# Designing a minibinder for a lipocalin-like domain

How can a small protein cover an oily patch while also satisfying the charged and polar groups around it? That is the problem at this site on a lipocalin-like domain-containing protein from Alphaproteobacteria, where leucines and methionines lie near arginines and lysines.

Target sequence: MKNCLKTTLISLSVIGMFATAQADTFTELTRSKWSIGNLPCNLNGGAYTQYGDKYKTGSLFTSGGKPNATSQRTWHEFTKNADGSVTLDYKIFADGNRLMEQMTGSRNTVVGGGKTTMLVRGNTLYKSAIIVRLDLDALLNRQGVKYKSSTEETTSTRCKF

Starting 63-residue binder: MKIKLLTFEEAKERIENVDDEDLLAQRENGKWIFLFTEDGELYVFTVDEDEHILSLKKIKIFI

Predicted starting complex, target first:
């Protein structure tokens, strides 16, 4: 019986980590912090993204473990998709940034947003996003509040902290 | 409010003293566009290379 109990517990723990069914993407997404693209994770330097753990509430998500550089009001919604992916729909308001309030004329102006569909496989977070940003050229040329959209396909790696 | 264009060299030390609520940075096509207000004036500058953005003391990792 030498090694058997100790080896079995170690082997079962390791096998359990790899053999357990992966939790759904929302659970895995909110359980961990994620790298910003290919940049190394850095807890003290704030180089990571963290998603809120509450579904369809005012959960905070941040780049680098902080709110954006301004304390802007946001709205978001998570949706679990039939294929096991999760879609984050979000808006950022001018509220909390004096420059954006001033330039757009209202604290309630939507100044950015997006729809990001995410899937966790192992330690990789796959993201497919439609991102909407202010058209700054239109704003600076006094042509009103207009938007540009783009698509992005990115990946992130699970941080170990 | 008048729009004043700056070079990166003219702006880099000034923005370190600007409140985050008076500053906007937006990345597009591999370039950064910065807007900030100071003394009632709107300033605009661009940064053409990501490594120049890293020289700013206020640097945060951007998505």
């Amino acid at each position: 019986m030498k090694n058997c109990l100790k080896t079995t517990l170690i082997s079962l723990s390791v096998i359990g980590m790899f053999a357990t069914a992966q939790a759904d993407t929302f659970t895995e997404l909110t359980r961990s912090k994620w790298s910003i693209g290919n940049l190394p994770c850095n807890l003290n330097g704030g180089a990571y993204t963290q998603y809120g753990d509450k579904y369809k509430t005012g959960s905070l998500f941040t780049s680098g473990g902080k709110p954006n550089a301004t304390s802007q009001r946001t709205w978001h919604e998570f949706t679990k998709n039939a294929d096991g992916s999760v879609t984050l729909d979000y808006k950022i308001f001018a509220d909390g940034n004096r420059l954006m309030e001033q330039m757009t004329g209202s604290r309630n102006t939507v100044v950015g947003g997006g729809k990001t569909t995410m899937l966790v496989r192992g330690n990789t977070l796959y993201k497919s996003a439609i991102i909407v940003r202010l058209d700054l050229d239109a704003l600076l040329n006094r042509q009103g509040v207009k938007y540009k959209s783009s698509t992005e396909e990115t990946t992130s790696t699970r941080c170990k902290f | 409010m008048k729009i004043k264009l700056l070079t990166f060299e003219e702006a880099k030390e000034r923005i370190e003293n600007v409140d985050d609520e008076d500053l906007l940075a937006q990345r597009e096509n591999g370039k950064w566009i910065f807007l900030f207000t100071e003394d009632g004036e709107l300033y605009v500058f661009t940064v053409d290379e990501d490594e120049h953005i890293l020289s700013l003391k206020k640097i945060k990792i951007f998505i």

All structures and binding effects here are computed, and only experiments could confirm them. Each trial alters the baseline, the best design so far.

## The central strand and flanking loops

What does D20T+L42M+I63D do? All three original residues make only glancing contact: Asp20 with target Asn97, Leu42 with target Leu99, Met103 and Leu140, and Ile63 with target Thr49 and Ser63. The variant is expected to be a much weaker binder. It has no reliable docked position, which such faint contacts do not explain.

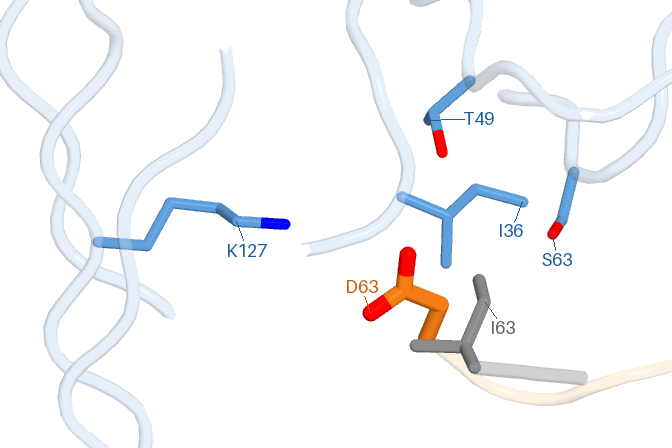
I63D near target Ile36, Thr49, Ser63 and Lys127, with the old side chain gray, the new orange and target residues blue. Only one of the repeated predictions is pictured each time, with dashes for its possible hydrogen bonds; the discussion ignores those that don't recur across predictions.

How does Q26I+R27K+E28V fare? On the binder's central, second strand, Gln26 packs against target Arg133 and Leu136 and hydrogen-bonds to the Leu134 backbone. Arg27 grazes target Arg133, and Glu28 forms a salt bridge with target Lys148. Predicted binding is far weaker, and the placement is uncertain. Isoleucine and valine side chains can supply neither polar interaction, a plausible cause.

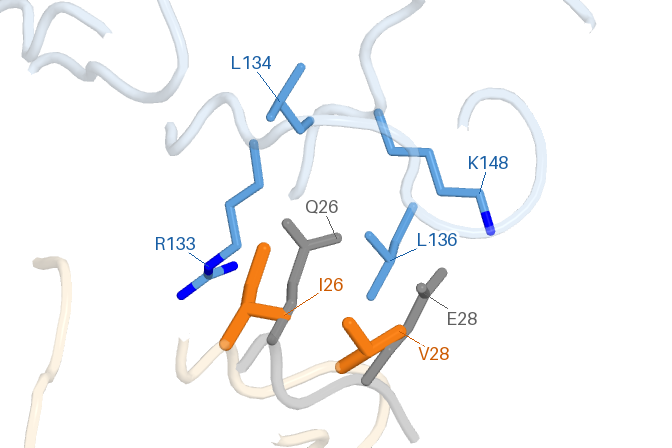
Q26I and E28V with target Arg133, Leu134, Leu136 and Lys148.

What about Q26R+L42A+I63R? This changes the hydrogen-bonding Gln26 and the peripheral Leu42 and Ile63. The variant is predicted to bind much more weakly, with no dependable arrangement. Arginine may fit glutamine's place poorly beside positive target Arg133, though the other substitutions could contribute.

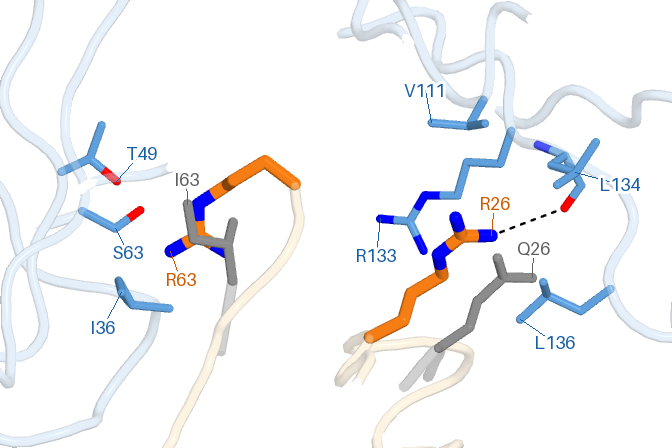
Q26R and I63R with target residues including Ser63, Arg133 and Leu134.

What follows from I3L+D20N+E28I? Binder loop residue Ile3 rests on target Leu140, Asp20 brushes target Asn97, and Glu28 pairs with target Lys148. A much weaker binder is expected, and its position is unresolved. Two substitutions are conservative, making the lost charge at 28 a suspect, but even leucine's different branching could matter at 3.

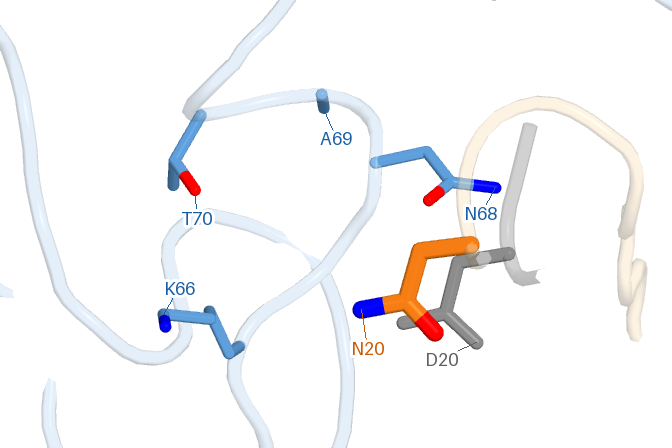
D20N near target Lys66, Asn68, Ala69 and Thr70.

## The loop beside target Arg98

How does the site respond to I3W+E21W+D22W? Besides Ile3's contact with target Leu140, this involves two loop acids that form salt bridges with target Arg98. Glu21 also packs against that arginine and makes backbone hydrogen bonds to it and Leu99. The prediction is far weaker binding, without a trustworthy complex. Three bulky rings may crowd the interface while removing two attractive charges.

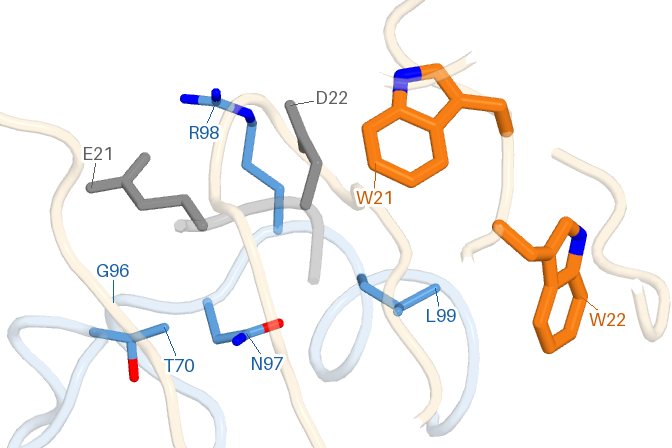
E21W and D22W, overlaid on the earlier pose, with target Asn97, Arg98 and Leu99.

What happens with E21K+R27K+V44M? Glu21 pairs with target Arg98, Arg27 skims target Arg133, and Val44, on the fourth strand, packs against target Leu140. This design is predicted to bind more tightly and becomes the baseline, carrying all three substitutions forward. Lys21 loses the salt bridge but keeps the backbone hydrogen bonds, while Lys27 and Met44 touch their partners only lightly. These contacts do not explain the gain, but suggest that the backbone matters more than an acid at 21.

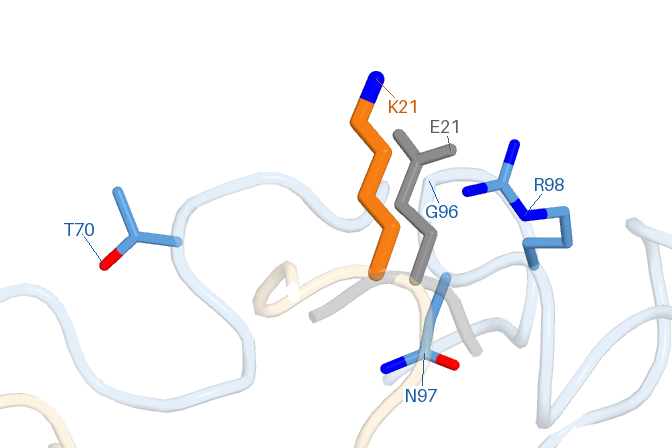
E21K with target Thr70, Gly96, Asn97 and Arg98.

## The binder's sheet

Where does L23E+K27R+E28Y lead? Leu23 makes a backbone hydrogen bond to target Asn97, Lys27 grazes target Arg133, and Glu28 pairs with target Lys148. The result is expected to be a much weaker binder, with no convincing placement. Arginine at 27 docked well enough originally, so suspicion falls on the new acid at 23 or the missing one at 28.

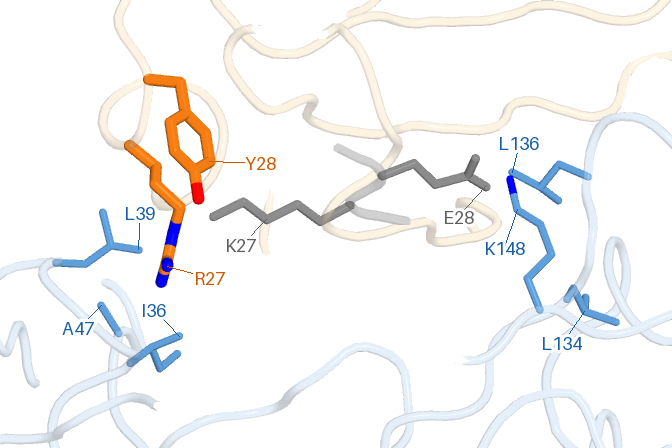
E28Y and K27R, overlaid on the earlier pose, with target residues including Leu134, Leu136 and Lys148.

What is the effect of K27P+F36M+K57R? Binder Lys27, Phe36 and Lys57 lie lightly against target Arg133, Leu99 and Gly45, respectively. Predicted affinity falls sharply, and the docking is unreliable. Proline lacks a backbone NH and may distort the central strand, although it is not tested alone.

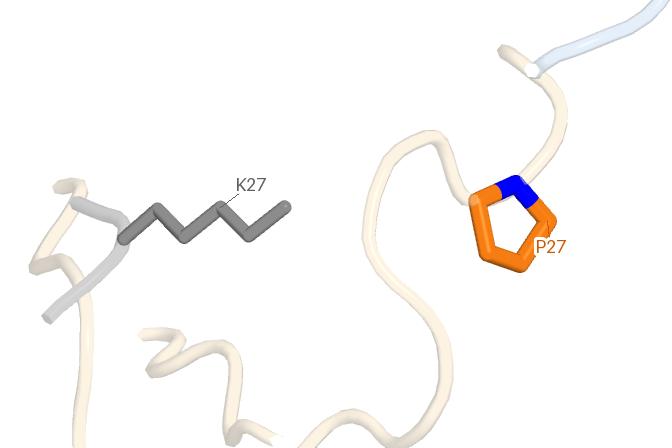
K27P overlaid on the earlier pose, with no target residue close enough to draw.

And L24A+E28G+L35K? Leu24 packs against target Met100 and Leu136, Glu28 pairs with target Lys148, and third-strand Leu35 covers target Met103 and Leu140. The variant is predicted to bind far more weakly. It docks differently: Ala24 and Gly28 have no lasting contacts, while Lys35 lies against target Leu136 and Leu140 and pairs with Asp137. That new salt bridge apparently cannot offset the lost contacts.

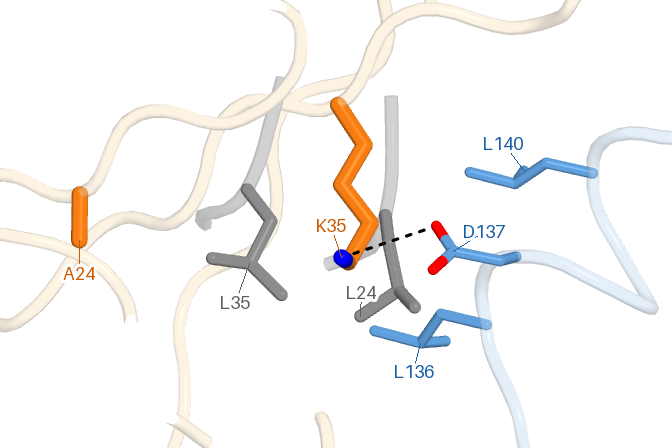
L35K and L24A with target Leu136, Asp137 and Leu140, the old binder overlaid on the new pose.

What comes of I3L+D20H+L35F? Ile3 and Leu35 share target Leu140, Leu35 also meets target Met103, and Asp20 skims target Asn97. The design is expected to be a much weaker binder, and no credible complex emerges. Positions 3 and 35 stay hydrophobic, so their shape may matter, though histidine's role cannot be separated.

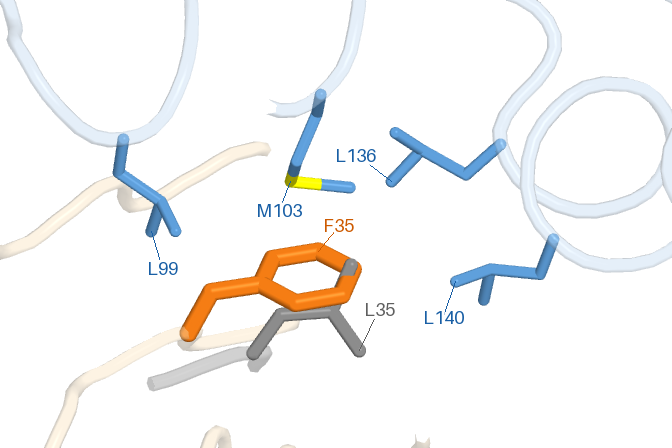
L35F with target Leu99, Met103, Leu136 and Leu140.

How about L24F+K60D+F62I? Leu24 contacts target Met100 and Leu136, while binder loop residues Lys60 and Phe62 rest on target Pro67 and Ile92, respectively. This is expected to be a stronger binder, and all three substitutions enter the baseline. In a shifted pose, Phe24 packs against target Met100, Val111 and Leu134, and Gln26 adds packing on Leu134. Asp60 meets target Ala69, and Ile62 brushes target Phe61. The ring plausibly fills the hydrophobic patch better, but the loop changes may share the credit.

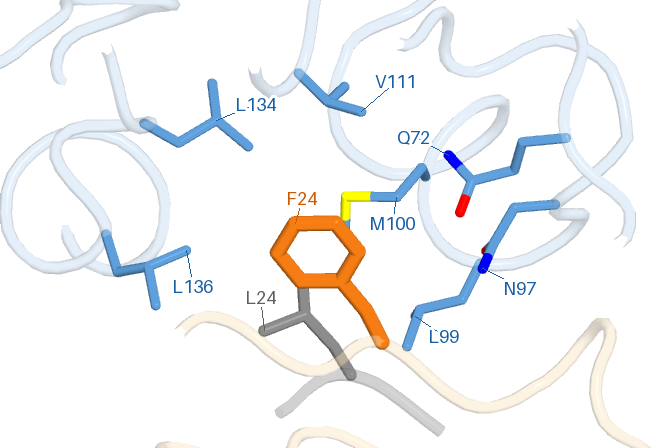
L24F with target residues including Met100, Val111, Leu134 and Leu136.

What does Q26I+N29D+I61V bring? Gln26 packs against target Arg133, Leu134 and Leu136 and hydrogen-bonds to the Leu134 backbone; binder Asn29 and Ile61 have no persistent contacts. The variant is predicted to bind more weakly. Ile26 keeps the packing but loses the hydrogen bond. Phe24 also leaves target Leu134, while Leu35 gains target Leu136. As in earlier trials at 26, glutamine's amide appears useful.

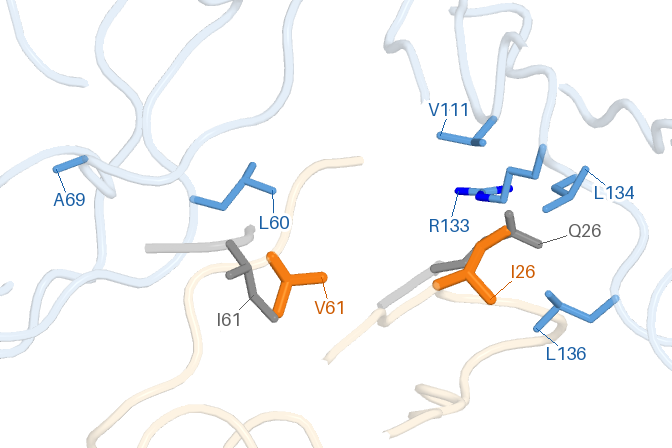
Q26I and I61V with target residues including Ala69, Arg133, Leu134 and Leu136.

## The interface rim and supporting fold

What happens under R14L+D20V+F34V? Arg14, in the binder's first helix, and Phe34, on its third strand, make no stable target contact, and Asp20 grazes target Asn97. Much weaker binding is predicted. The binder shifts, Val20 reaches target Pro67, and Ile61 replaces Ile3 against target Leu140. Positions 14 and 34 still touch nothing steadily, so any effect may act through the binder's fold.

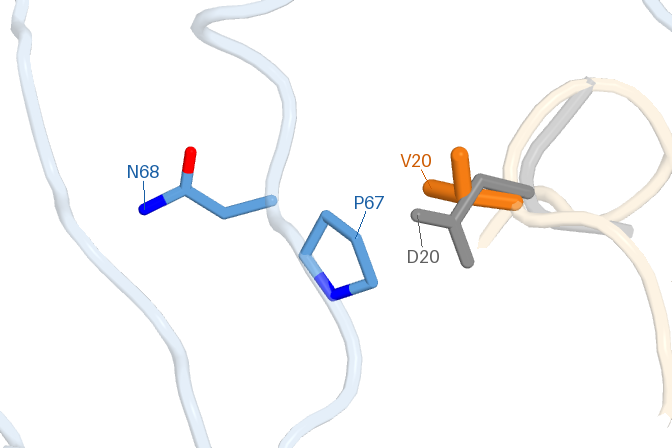
D20V with target Pro67 and Asn68.

How does D20V+L54Y+I63E compare? Asp20 skims target Asn97, Leu54 in the second helix packs against target Leu39 and Ala47, and Ile63 now rests on target Phe61. Predicted binding is essentially unchanged, so the baseline stays. Val20 still skims Asn97, Tyr54 meets target Ile36 and Leu39, and Glu63 makes only faint contacts. The rim seems tolerant, which points toward R14L or F34V in the previous trial.

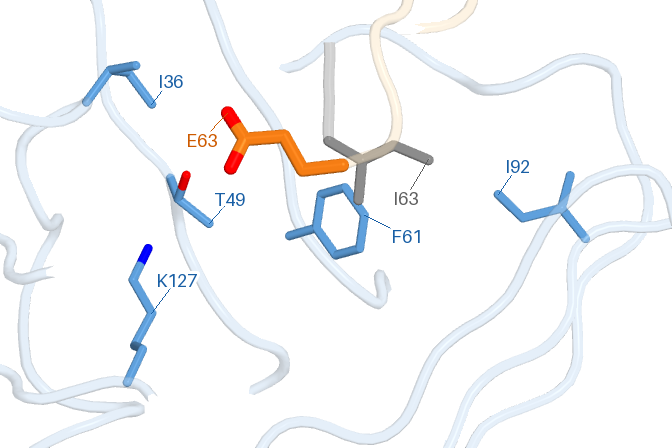
I63E with target Ile36, Thr49, Phe61, Ile92 and Lys127.

What of I3P+L54Y+I63E? Ile3 rests on target Leu140, Leu54 on target Leu39 and Ala47, and Ile63 on target Phe61. A far weaker binder is expected. The pose shifts, Pro3 and Tyr54 lack steady contacts, Glu63 grazes target Arg142, and Phe24 gains target Leu136. Since L54Y+I63E was just tolerated, proline is the likely cause, perhaps through lost packing on Leu140.

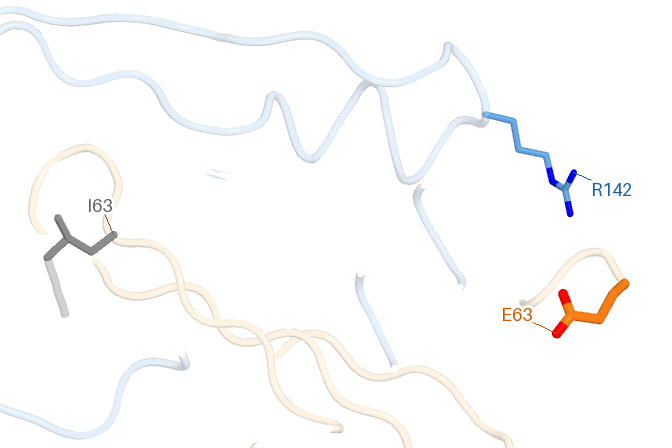
I63E with target Arg142, the old binder overlaid on the new pose.

And L5F+L54Y+I63E? First-strand Leu5 has no regular target contact, while Leu54 and Ile63 hold the same rim contacts. The variant is predicted to bind about as tightly as the baseline, which is retained. The pose shifts, Phe5 stays uninvolved, Tyr54 packs against target Leu39, and Glu63 brushes target Tyr90. This strengthens the case against I3P.

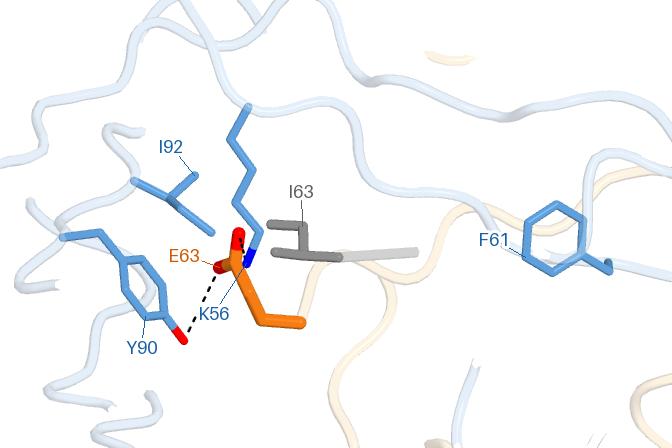
I63E with target Lys56, Phe61, Tyr90 and Ile92.

## What this target wants

The best design combines E21K+R27K+V44M with L24F+K60D+F62I. It has a confidently modelled interface and is predicted to bind much more tightly than the starting design.

Final sequence: MKIKLLTFEEAKERIENVDDKDLFAQKENGKWIFLFTEDGELYMFTVDEDEHILSLKKIDIII

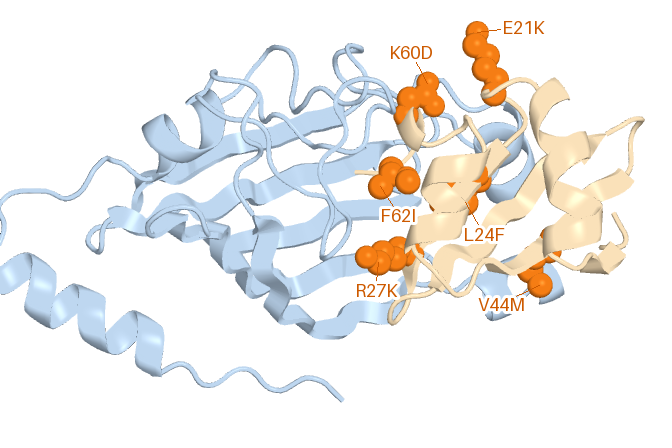
The final complex, with the target pale blue, the binder pale orange and changed side chains as orange spheres.

The predictions favor hydrophobic side chains of particular shapes: binder Phe24 against target Met100, Val111 and Leu134, Ile33 against Leu136, Leu35 against Met103 and Leu140, and Ile3 against Leu140.

They also favor polar anchors. Binder Gln26 hydrogen-bonds to the target's Leu134 backbone, Glu28 pairs with target Lys148, and Asp19 and Asp22 pair with target Arg98. Binder positions 21, 23 and 27 bond through their backbones to target Arg98 and Leu99, Asn97, and Arg133, respectively. Rim positions 20, 54 and 63 can tolerate some change.

Because substitutions come in groups, individual assignments remain inferences. Still, the predictions argue against replacing Ile3, Gln26, Glu28 or Leu35, shrinking position 24, putting proline in the central strand, or assuming that residues away from the target are free to change.